The target is a DUF1330 domain-containing protein from Pseudomonadota, possibly a single domain of it. Its sequence is: MPRGYVIATIQITDASRYDKYRALASEAIAAHRGRVLVRGGHNEVMEGSAPGRTVVIEFDSLEQARRFYSSLEYTKARAAREGAADLNWFVVQGIDD

The binder is a 120-residue nanobody, numbered sequentially along its chain, which starts as: QVQLVESGGGLVQAGGSLRLSCAASGFTIDKGFVAWYRQAPGKQRELVAAISEDGTRHYADFVKGRFTISRGNAKNTVYLQMNSLSVEDTAVYYCATSRKTGSGKSEDYWGQGTQVTVSS

The predicted pose of the binder on its target:
Amino acid sequence: MPRGYVIATIQITDASRYDKYRALASEAIAAHRGRVLVRGGHNEVMEGSAPGRTVVIEFDSLEQARRFYSSLEYTKARAAREGAADLNWFVVQGIDD
Amino acid sequence: QVQLVESGGGLVQAGGSLRLSCAASGFTIDKGFVAWYRQAPGKQRELVAAISEDGTRHYADFVKGRFTISRGNAKNTVYLQMNSLSVEDTAVYYCATSRKTGSGKSEDYWGQGTQVTVSS
């Protein structure tokens, strides 16, 4: 079964509120067996633009990545970041392995 | 003995208003995270509104300013005020919370739901 990925690009606008979000998001990721592959690591733009921070989280399937987003645990995190960041946040299916 | 109970649902004409209540027993939600979800027949359950521990409020895009989530003072209750209701708002509405236990594990609590029916 192909894995599922959360991919986000984040421009933080309120650092202290974003830190509260990060703690809650870590709990939600763990509760849903997400595997953090990238979380705000150093990035270099080779072409185009790459705003802010990049986050990549791996799940066992696209369905599980969707369930994570809709979960009560992640909803708690998402509400905490209200107004603290500008972001794109999406799920994508990985290749067969 | 932890329980969440929704009330305030019913039949209302389009354009009307309802206030839903979520009351907790066996624990306090006065400073806790609370969310309202809804589920229409044949559809997936979807977030409507949430209030964070620090009082920050979050609304789904379809709310478009029509609903307000708030805390009840002294009664361990969270409200959802719903104005300008339309047929598309017909659903069972659930309140829910997620709390860390003493072991650090999160536990989810859901109410049984209250039916909201909007007639044209």
């Amino acid at each position: 079964m192909p894995r599922g990925y959360v991919i986000a690009t984040i421009q933080i606008t309120d650092a202290s509120r974003y830190d509260k979000y990060r703690a809650l998001a870590s709990e939600a990721i763990a509760a849903h067996r997400g595997r953090v592959l990238v979380r705000g690591g150093h990035n270099e733009v080779m072409e185009g633009s790459a705003p802010g921070r990049t986050v990549v989280i791996e799940f066992d399937s696209l369905e599980q990545a969707r369930r994570f987003y809709s979960s009560l645990e992640y909803t708690k995190a998402r509400a905490a970041r209200e107004g603290a960041a500008d972001l794109n946040w999406f799920v994508v299916q990985g290749i067969d392995d | 003995q932890v329980q969440l109970v929704e009330s305030g649902g019913g039949l209302v004409q389009a354009g009307g208003s309802l206030r839903l209540s979520c009351a907790a027993s066996g624990f306090t939600i006065d400073k806790g995270f609370v969310a309202w979800y809804r589920q229409a027949p044949g559809k997936q359950r979807e977030l409507v509104a949430a209030i964070s521990e620090d009082g920050t409020r979050h609304y789904a895009d379809f709310v478009k300013g029509r609903f307000t989530i708030s805390r009840g003072n002294a009664k361990n209750t969270v409200y959802l005020q719903m104005n300008s209701l339309s047929v598309e708002d017909t659903a069972v509405y659930y309140c829910a919370t997620s709390r860390k236990t003493g072991s650090g594990k999160s536990e989810d609590y859901w109410g049984q739901g209250t039916q909201v029916t909007v007639s044209s």

The site is mostly helical, centred on the target's Ser70 to Glu82 stretch, with target Arg17, Leu24 and Glu27 alongside. All structures and binding outcomes here are computed, and none is measured. Residues belong to the binder unless labelled as the target's.

## Mutant 1

Would I regret ordering serine in place of Phe33, tyrosine in place of Arg57 and phenylalanine in place of Tyr109?

Result: Probably; predicted binding is far worse, and no reliable complex emerges. Phe33 in CDR1 covers target Leu72, Thr75 and Lys76, while the other two hardly reach the target, so losing that ring is the likeliest cause.

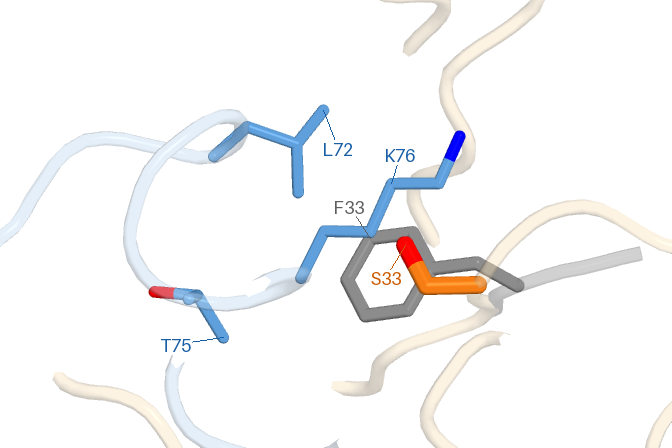
Serine (orange) in place of Phe33 (gray), overlaid on the earlier pose, with target Leu72, Thr75 and Lys76 (blue). Here and below, any dashes link polar atoms that lie close in one sampled model; only those that persist from model to model count as bonds in the text.

## Mutant 2

Before I order threonine in place of Ser52, lysine in place of Ser106 and asparagine in place of Asp108, do they hurt binding?

Result: No, the prediction is essentially neutral. Asn108 replaces a like-charge encounter with a hydrogen bond to target Glu73, and Lys106 forms a salt bridge with target Glu27. However, Lys100 loses its own bridge there, and positions 52 and 98 lose hydrogen bonds, perhaps cancelling the gains. The starting design remains the current lead.

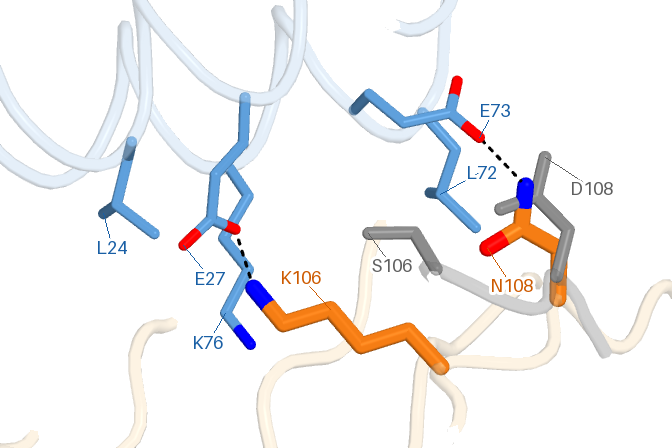
Asparagine in place of Asp108 and lysine in place of Ser106, with target Glu27, Leu72 and Glu73.

## Mutant 3

Do serine in place of Gly55 and leucine in place of Ser106 rate as positive, negative or null for affinity?

Result: Positive, by prediction. Leu106 in CDR3 rests against target Glu27 and Glu73, which serine only grazed, and Ser52 gains contact with target Ala79. Position 55 makes no lasting contact, so the added packing may explain the gain. This becomes the current lead.

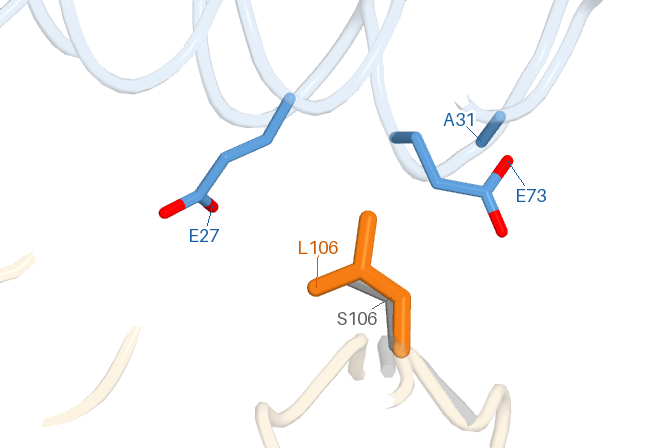
Leucine in place of Ser106, with target Glu27, Ala31 and Glu73.

## Mutant 4

Do proline in place of Asp54 and leucine in place of His58 sacrifice binding strength?

Result: No, predicted strength improves. In CDR2, His58's hydrogen bonds to target Arg78 and Glu82 give way to leucine packing against both, with target Ala79 still covered. This nonpolar fit may outweigh the lost polar contacts, including Asp54's salt bridge to target Arg17, though proline could also stiffen the loop. Both substitutions join the current lead.

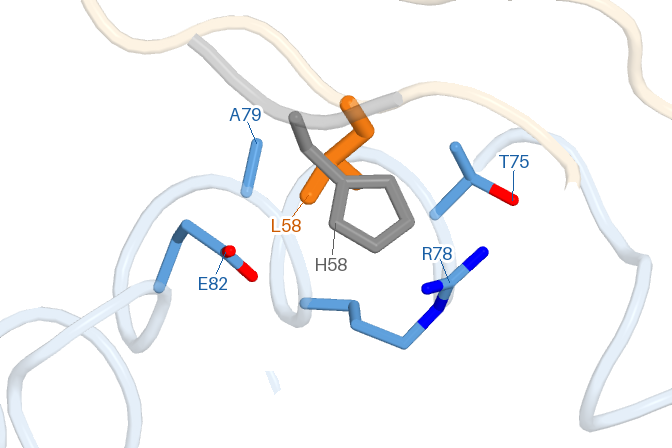
Leucine in place of His58, with target Arg78, Ala79 and Glu82.

## Mutant 5

Will histidine in place of Ala50, asparagine in place of Thr56 and arginine in place of Leu106 let the binder engage more strongly?

Result: No, far less strongly in the prediction, which finds no dependable pose. Ala50 just reaches target Thr75, so histidine may crowd it, but disturbed packing at positions 56 and 106 could also contribute.

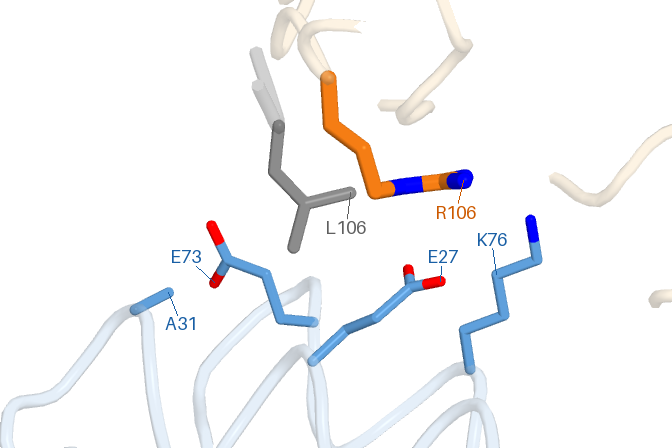
Arginine in place of Leu106, with target Glu27, Glu73 and Lys76.

## Mutant 6

Would I regret ordering glycine in place of Ser55, phenylalanine in place of Leu58 and tyrosine in place of Leu106?

Result: Probably; computed binding gets much worse. Phe58 touches target Thr75 instead of target Glu82, Tyr106 leaves target Glu73 for target Leu24 and Lys76, and Thr56 loses target Ala79. The larger rings may fit less well than the leucines.

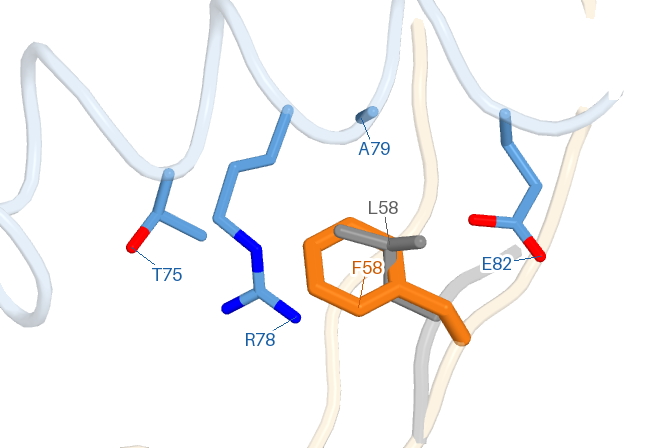
Phenylalanine in place of Leu58, with target Thr75, Arg78, Ala79 and Glu82.

## Mutant 7

Before phenylalanine in place of Leu58 and asparagine in place of Asp108 go on the order sheet, do they hurt binding?

Result: Yes, predicted binding suffers. Phe58 again trades target Glu82 for target Thr75. Since Asn108 makes an apparently useful hydrogen bond to target Glu73, suspicion falls on the ring.

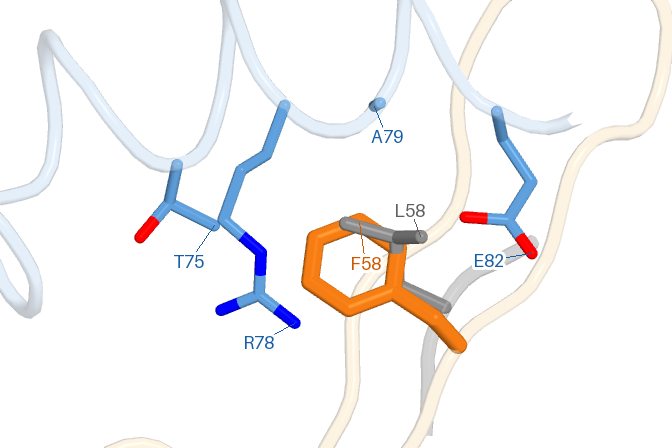
Phenylalanine in place of Leu58, with target Thr75, Arg78, Ala79 and Glu82.

## Mutant 8

Are phenylalanine in place of Ser52, aspartate in place of Leu58 and lysine in place of Leu106 positive, negative or null for affinity?

Result: Strongly negative by prediction, with no trustworthy pose. Aspartate puts a charge where leucine covered target Ala79, and Phe52 may be too bulky nearby. The individual effects cannot be separated.

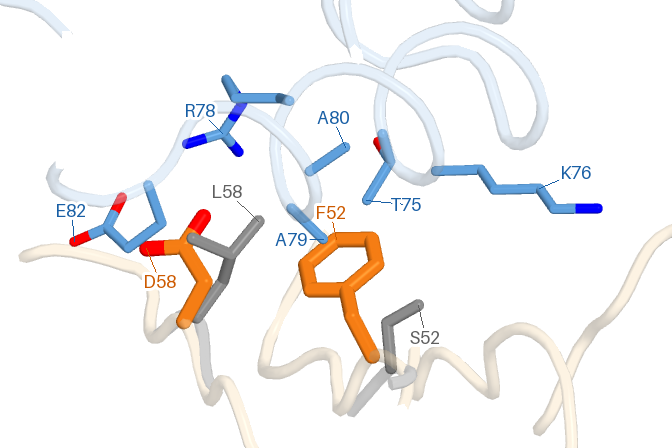
Aspartate in place of Leu58 and phenylalanine in place of Ser52, overlaid on the earlier pose, with target Arg78, Ala79 and Ala80.

## Mutant 9

Do proline in place of Ser55, isoleucine in place of Thr56 and serine in place of Leu106 sacrifice strength?

Result: No, modelled strength is roughly preserved. Ile56 keeps threonine's contacts with target Ala79 and Glu82. Ser106 exchanges packing for a hydrogen bond to target Glu27, suggesting that leucine is not essential there. The current lead stands.

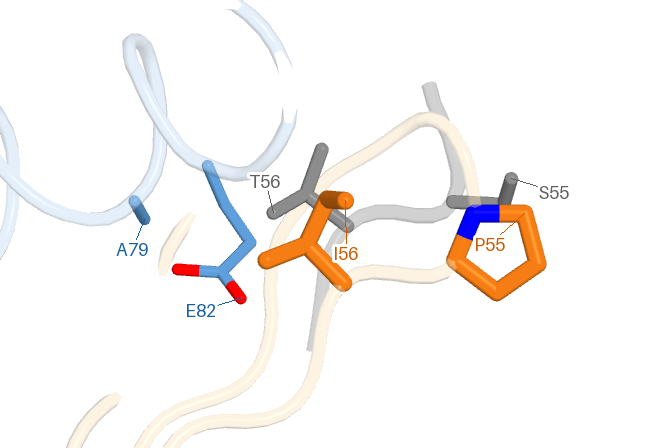
Isoleucine in place of Thr56 and proline in place of Ser55, with target Ala79 and Glu82.

## Mutant 10

Will glycine in place of Pro54, serine in place of Thr56 and aspartate in place of Ser98 strengthen engagement?

Result: No, predicted binding is about as strong. Asp98 gains a salt bridge to target Lys76, but leaves target Leu72 and sits near the negative target Glu73, plausibly an even trade. Ser56 swaps packing for a hydrogen bond to target Ala79's backbone. Nothing is carried forward.

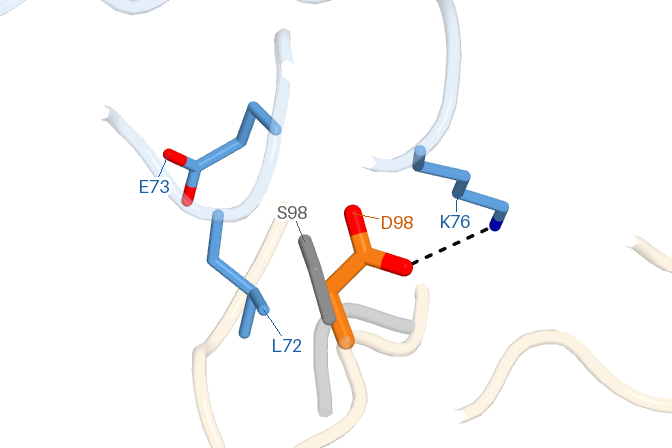
Aspartate in place of Ser98, with target Leu72, Glu73 and Lys76.

## Mutant 11

Would I regret ordering lysine in place of Arg57 and methionine in place of Leu106?

Result: Not really; predicted binding is about unchanged. Position 57 stays off the target. Met106 keeps contact with target Glu27 and loses target Glu73, apparently at little cost. The current lead stays.

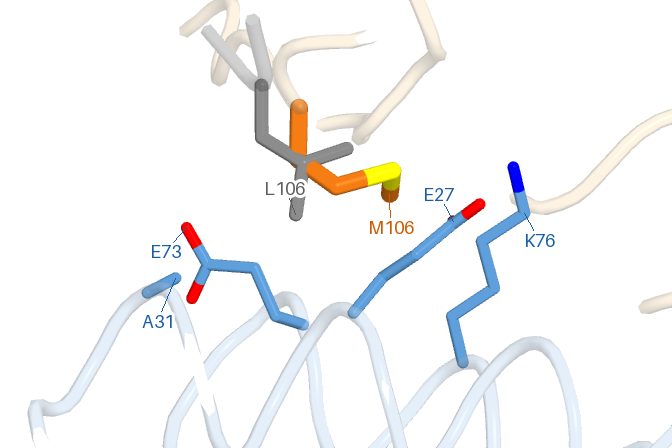
Methionine in place of Leu106, with target Glu27 and Glu73.

## Mutant 12

Before I order tyrosine in place of Ala96 and methionine in place of Ser98, do they hurt binding?

Result: Yes, computed binding suffers badly, and no convincing complex forms. Both small CDR3 residues lie against target Leu72, so larger ones probably leave it too little room.

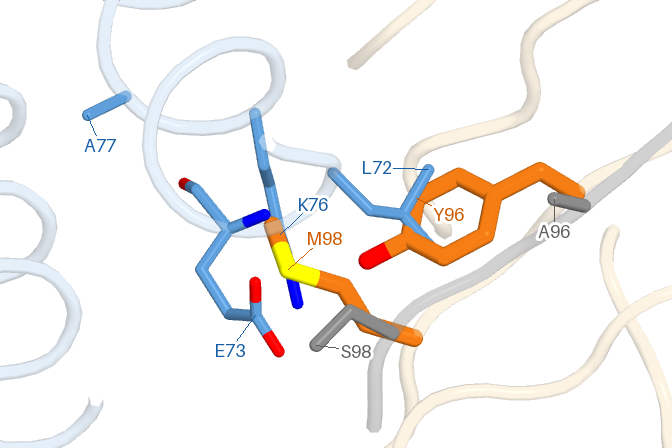
Methionine in place of Ser98 and tyrosine in place of Ala96, overlaid on the earlier pose, with target Leu72, Glu73 and Lys76.

## Mutant 13

Do tyrosine in place of Phe33 and lysine in place of Leu106 rate as positive, negative or null?

Result: Strongly negative for predicted affinity. Tyr33 keeps the ring's contacts and adds hydrogen bonds to the backbone of target Leu72 and Lys76, while Lys106 loses target Glu27. These contacts do not explain so large a drop, though burying a hydroxyl may be costly.

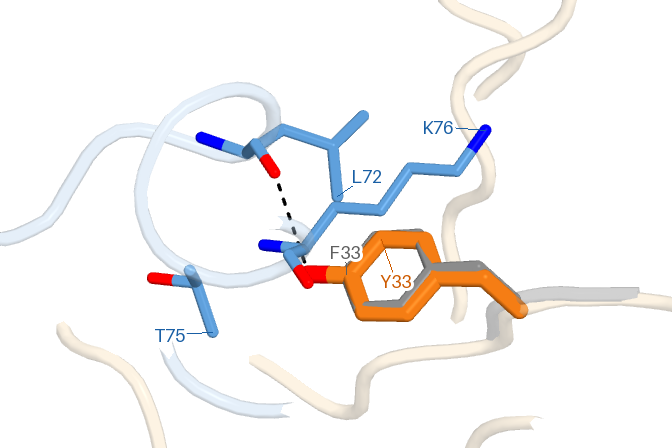
Tyrosine in place of Phe33, with target Leu72, Thr75 and Lys76.

## Mutant 14

Do tyrosine in place of Leu58 and isoleucine in place of Ser98 sacrifice strength?

Result: Yes, much predicted strength is lost. Tyr58 gives up target Glu82, and Ile98 touches more residues but loses the backbone hydrogen bond to target Lys76. Extra bulk at either position could be responsible.

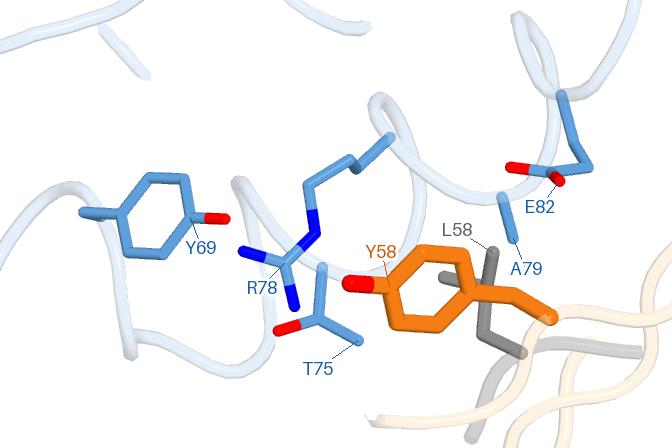
Tyrosine in place of Leu58, with target Arg78, Ala79 and Glu82.

## Mutant 15

Will aspartate in place of Glu53 and tyrosine in place of Ala96 let the binder engage more strongly?

Result: No, far less strongly by computation, with no settled pose. Glu53 has no stable contact in the current lead, which points to Tyr96 crowding target Leu72.

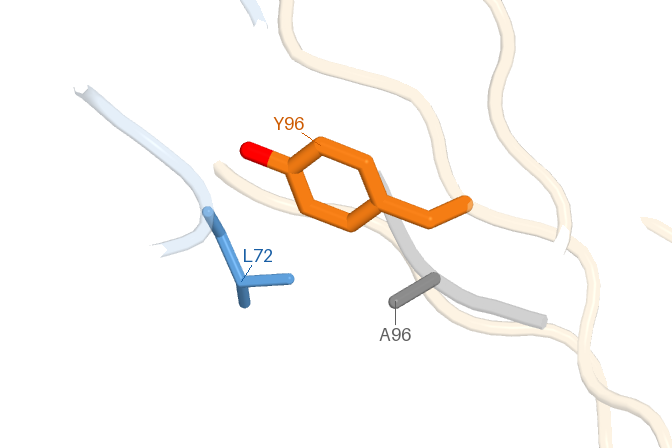
Tyrosine in place of Ala96, with target Leu72.

## Mutant 16

Would I regret ordering phenylalanine in place of Glu53 and leucine in place of Lys100?

Result: Not really; expected binding is much the same. Phe53 stays clear of the target, and Leu100's nonpolar contact with target Leu24 may offset the lost salt bridge to target Glu27. Neither is kept.

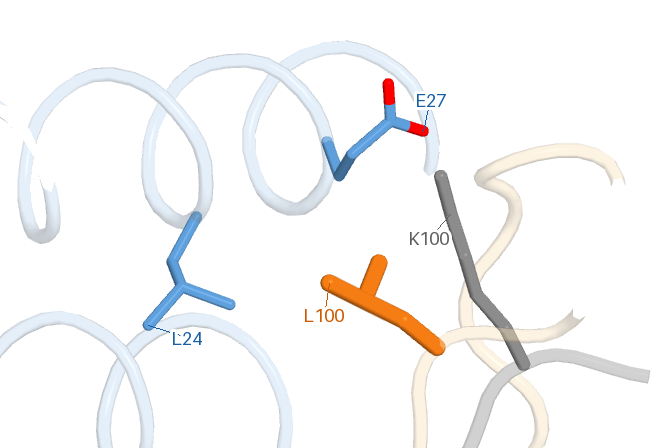
Leucine in place of Lys100, with target Leu24 and Glu27.

## Mutant 17

Before I order leucine in place of Ser52, proline in place of Arg57 and asparagine in place of Asp108, do they hurt binding?

Result: No, they are predicted to help. Leu52 covers target Ala79 and Ala80, where serine hardly reached, and Asn108 turns likely repulsion from target Glu73 into a hydrogen bond. Pro57 only brushes target Glu82, but Pro54 now meets target Arg17 and Ser55 bonds to target Ala80's backbone, suggesting that CDR2 settles differently. No substitution earns sole credit, and all three join the current lead.

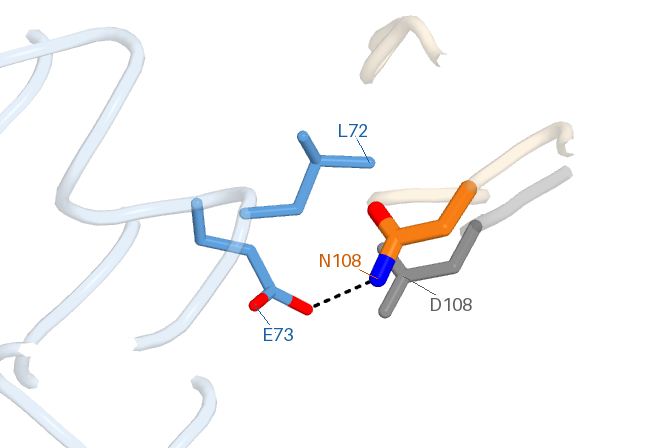
Asparagine in place of Asp108, with target Leu72 and Glu73.

## Mutant 18

Are tyrosine in place of Phe33 and leucine in place of Ala96 positive, negative or null for affinity?

Result: Strongly negative in the prediction, with no credible complex. Both original residues touch target Leu72, and enlarging them probably overfills the space around it.

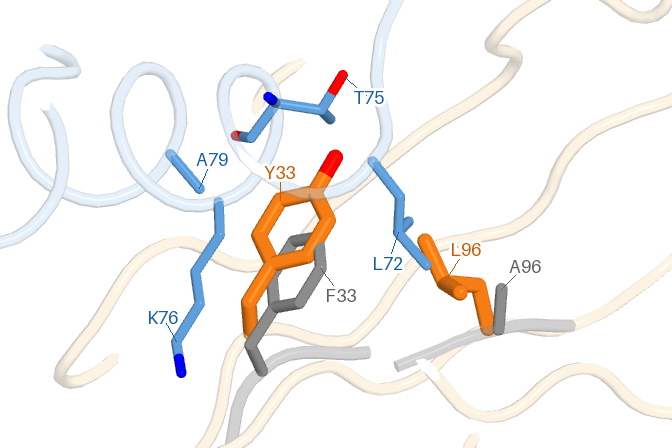
Tyrosine in place of Phe33 and leucine in place of Ala96, overlaid on the earlier pose, with target Leu72, Thr75, Lys76 and Ala79.

## The final design

Mutant 17 is the best overall, with far better predicted binding than the start. It carries Leu52, Pro54, Ser55, Pro57, Leu58, Leu106 and Asn108: QVQLVESGGGLVQAGGSLRLSCAASGFTIDKGFVAWYRQAPGKQRELVAAILEPSTPLYADFVKGRFTISRGNAKNTVYLQMNSLSVEDTAVYYCATSRKTGSGKLENYWGQGTQVTVSS

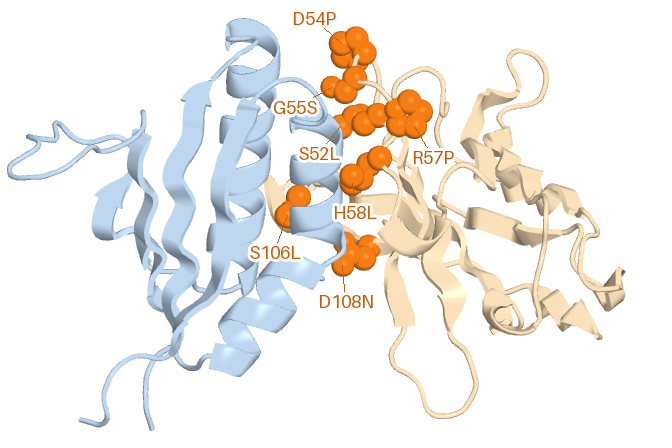
The final complex, with the target pale blue, the binder pale orange and the substituted side chains as orange spheres.

The predictions favor a close fit around target Leu72 and Thr75, built from Phe33, small residues at 96 and 98, and the unvaried framework residues Tyr37, Leu47 and Trp110. They also favor leucines at 52 and 58 against target Arg78 to Ala80 and, in that company, neutral asparagine at 108 beside target Glu73. Positions 53 to 57, 100 and 106 appear more tolerant.

The substitutions to avoid, judging from combinations only, are serine or tyrosine at 33, bulky residues at 96 or 98, and aromatic rings or aspartate at 58.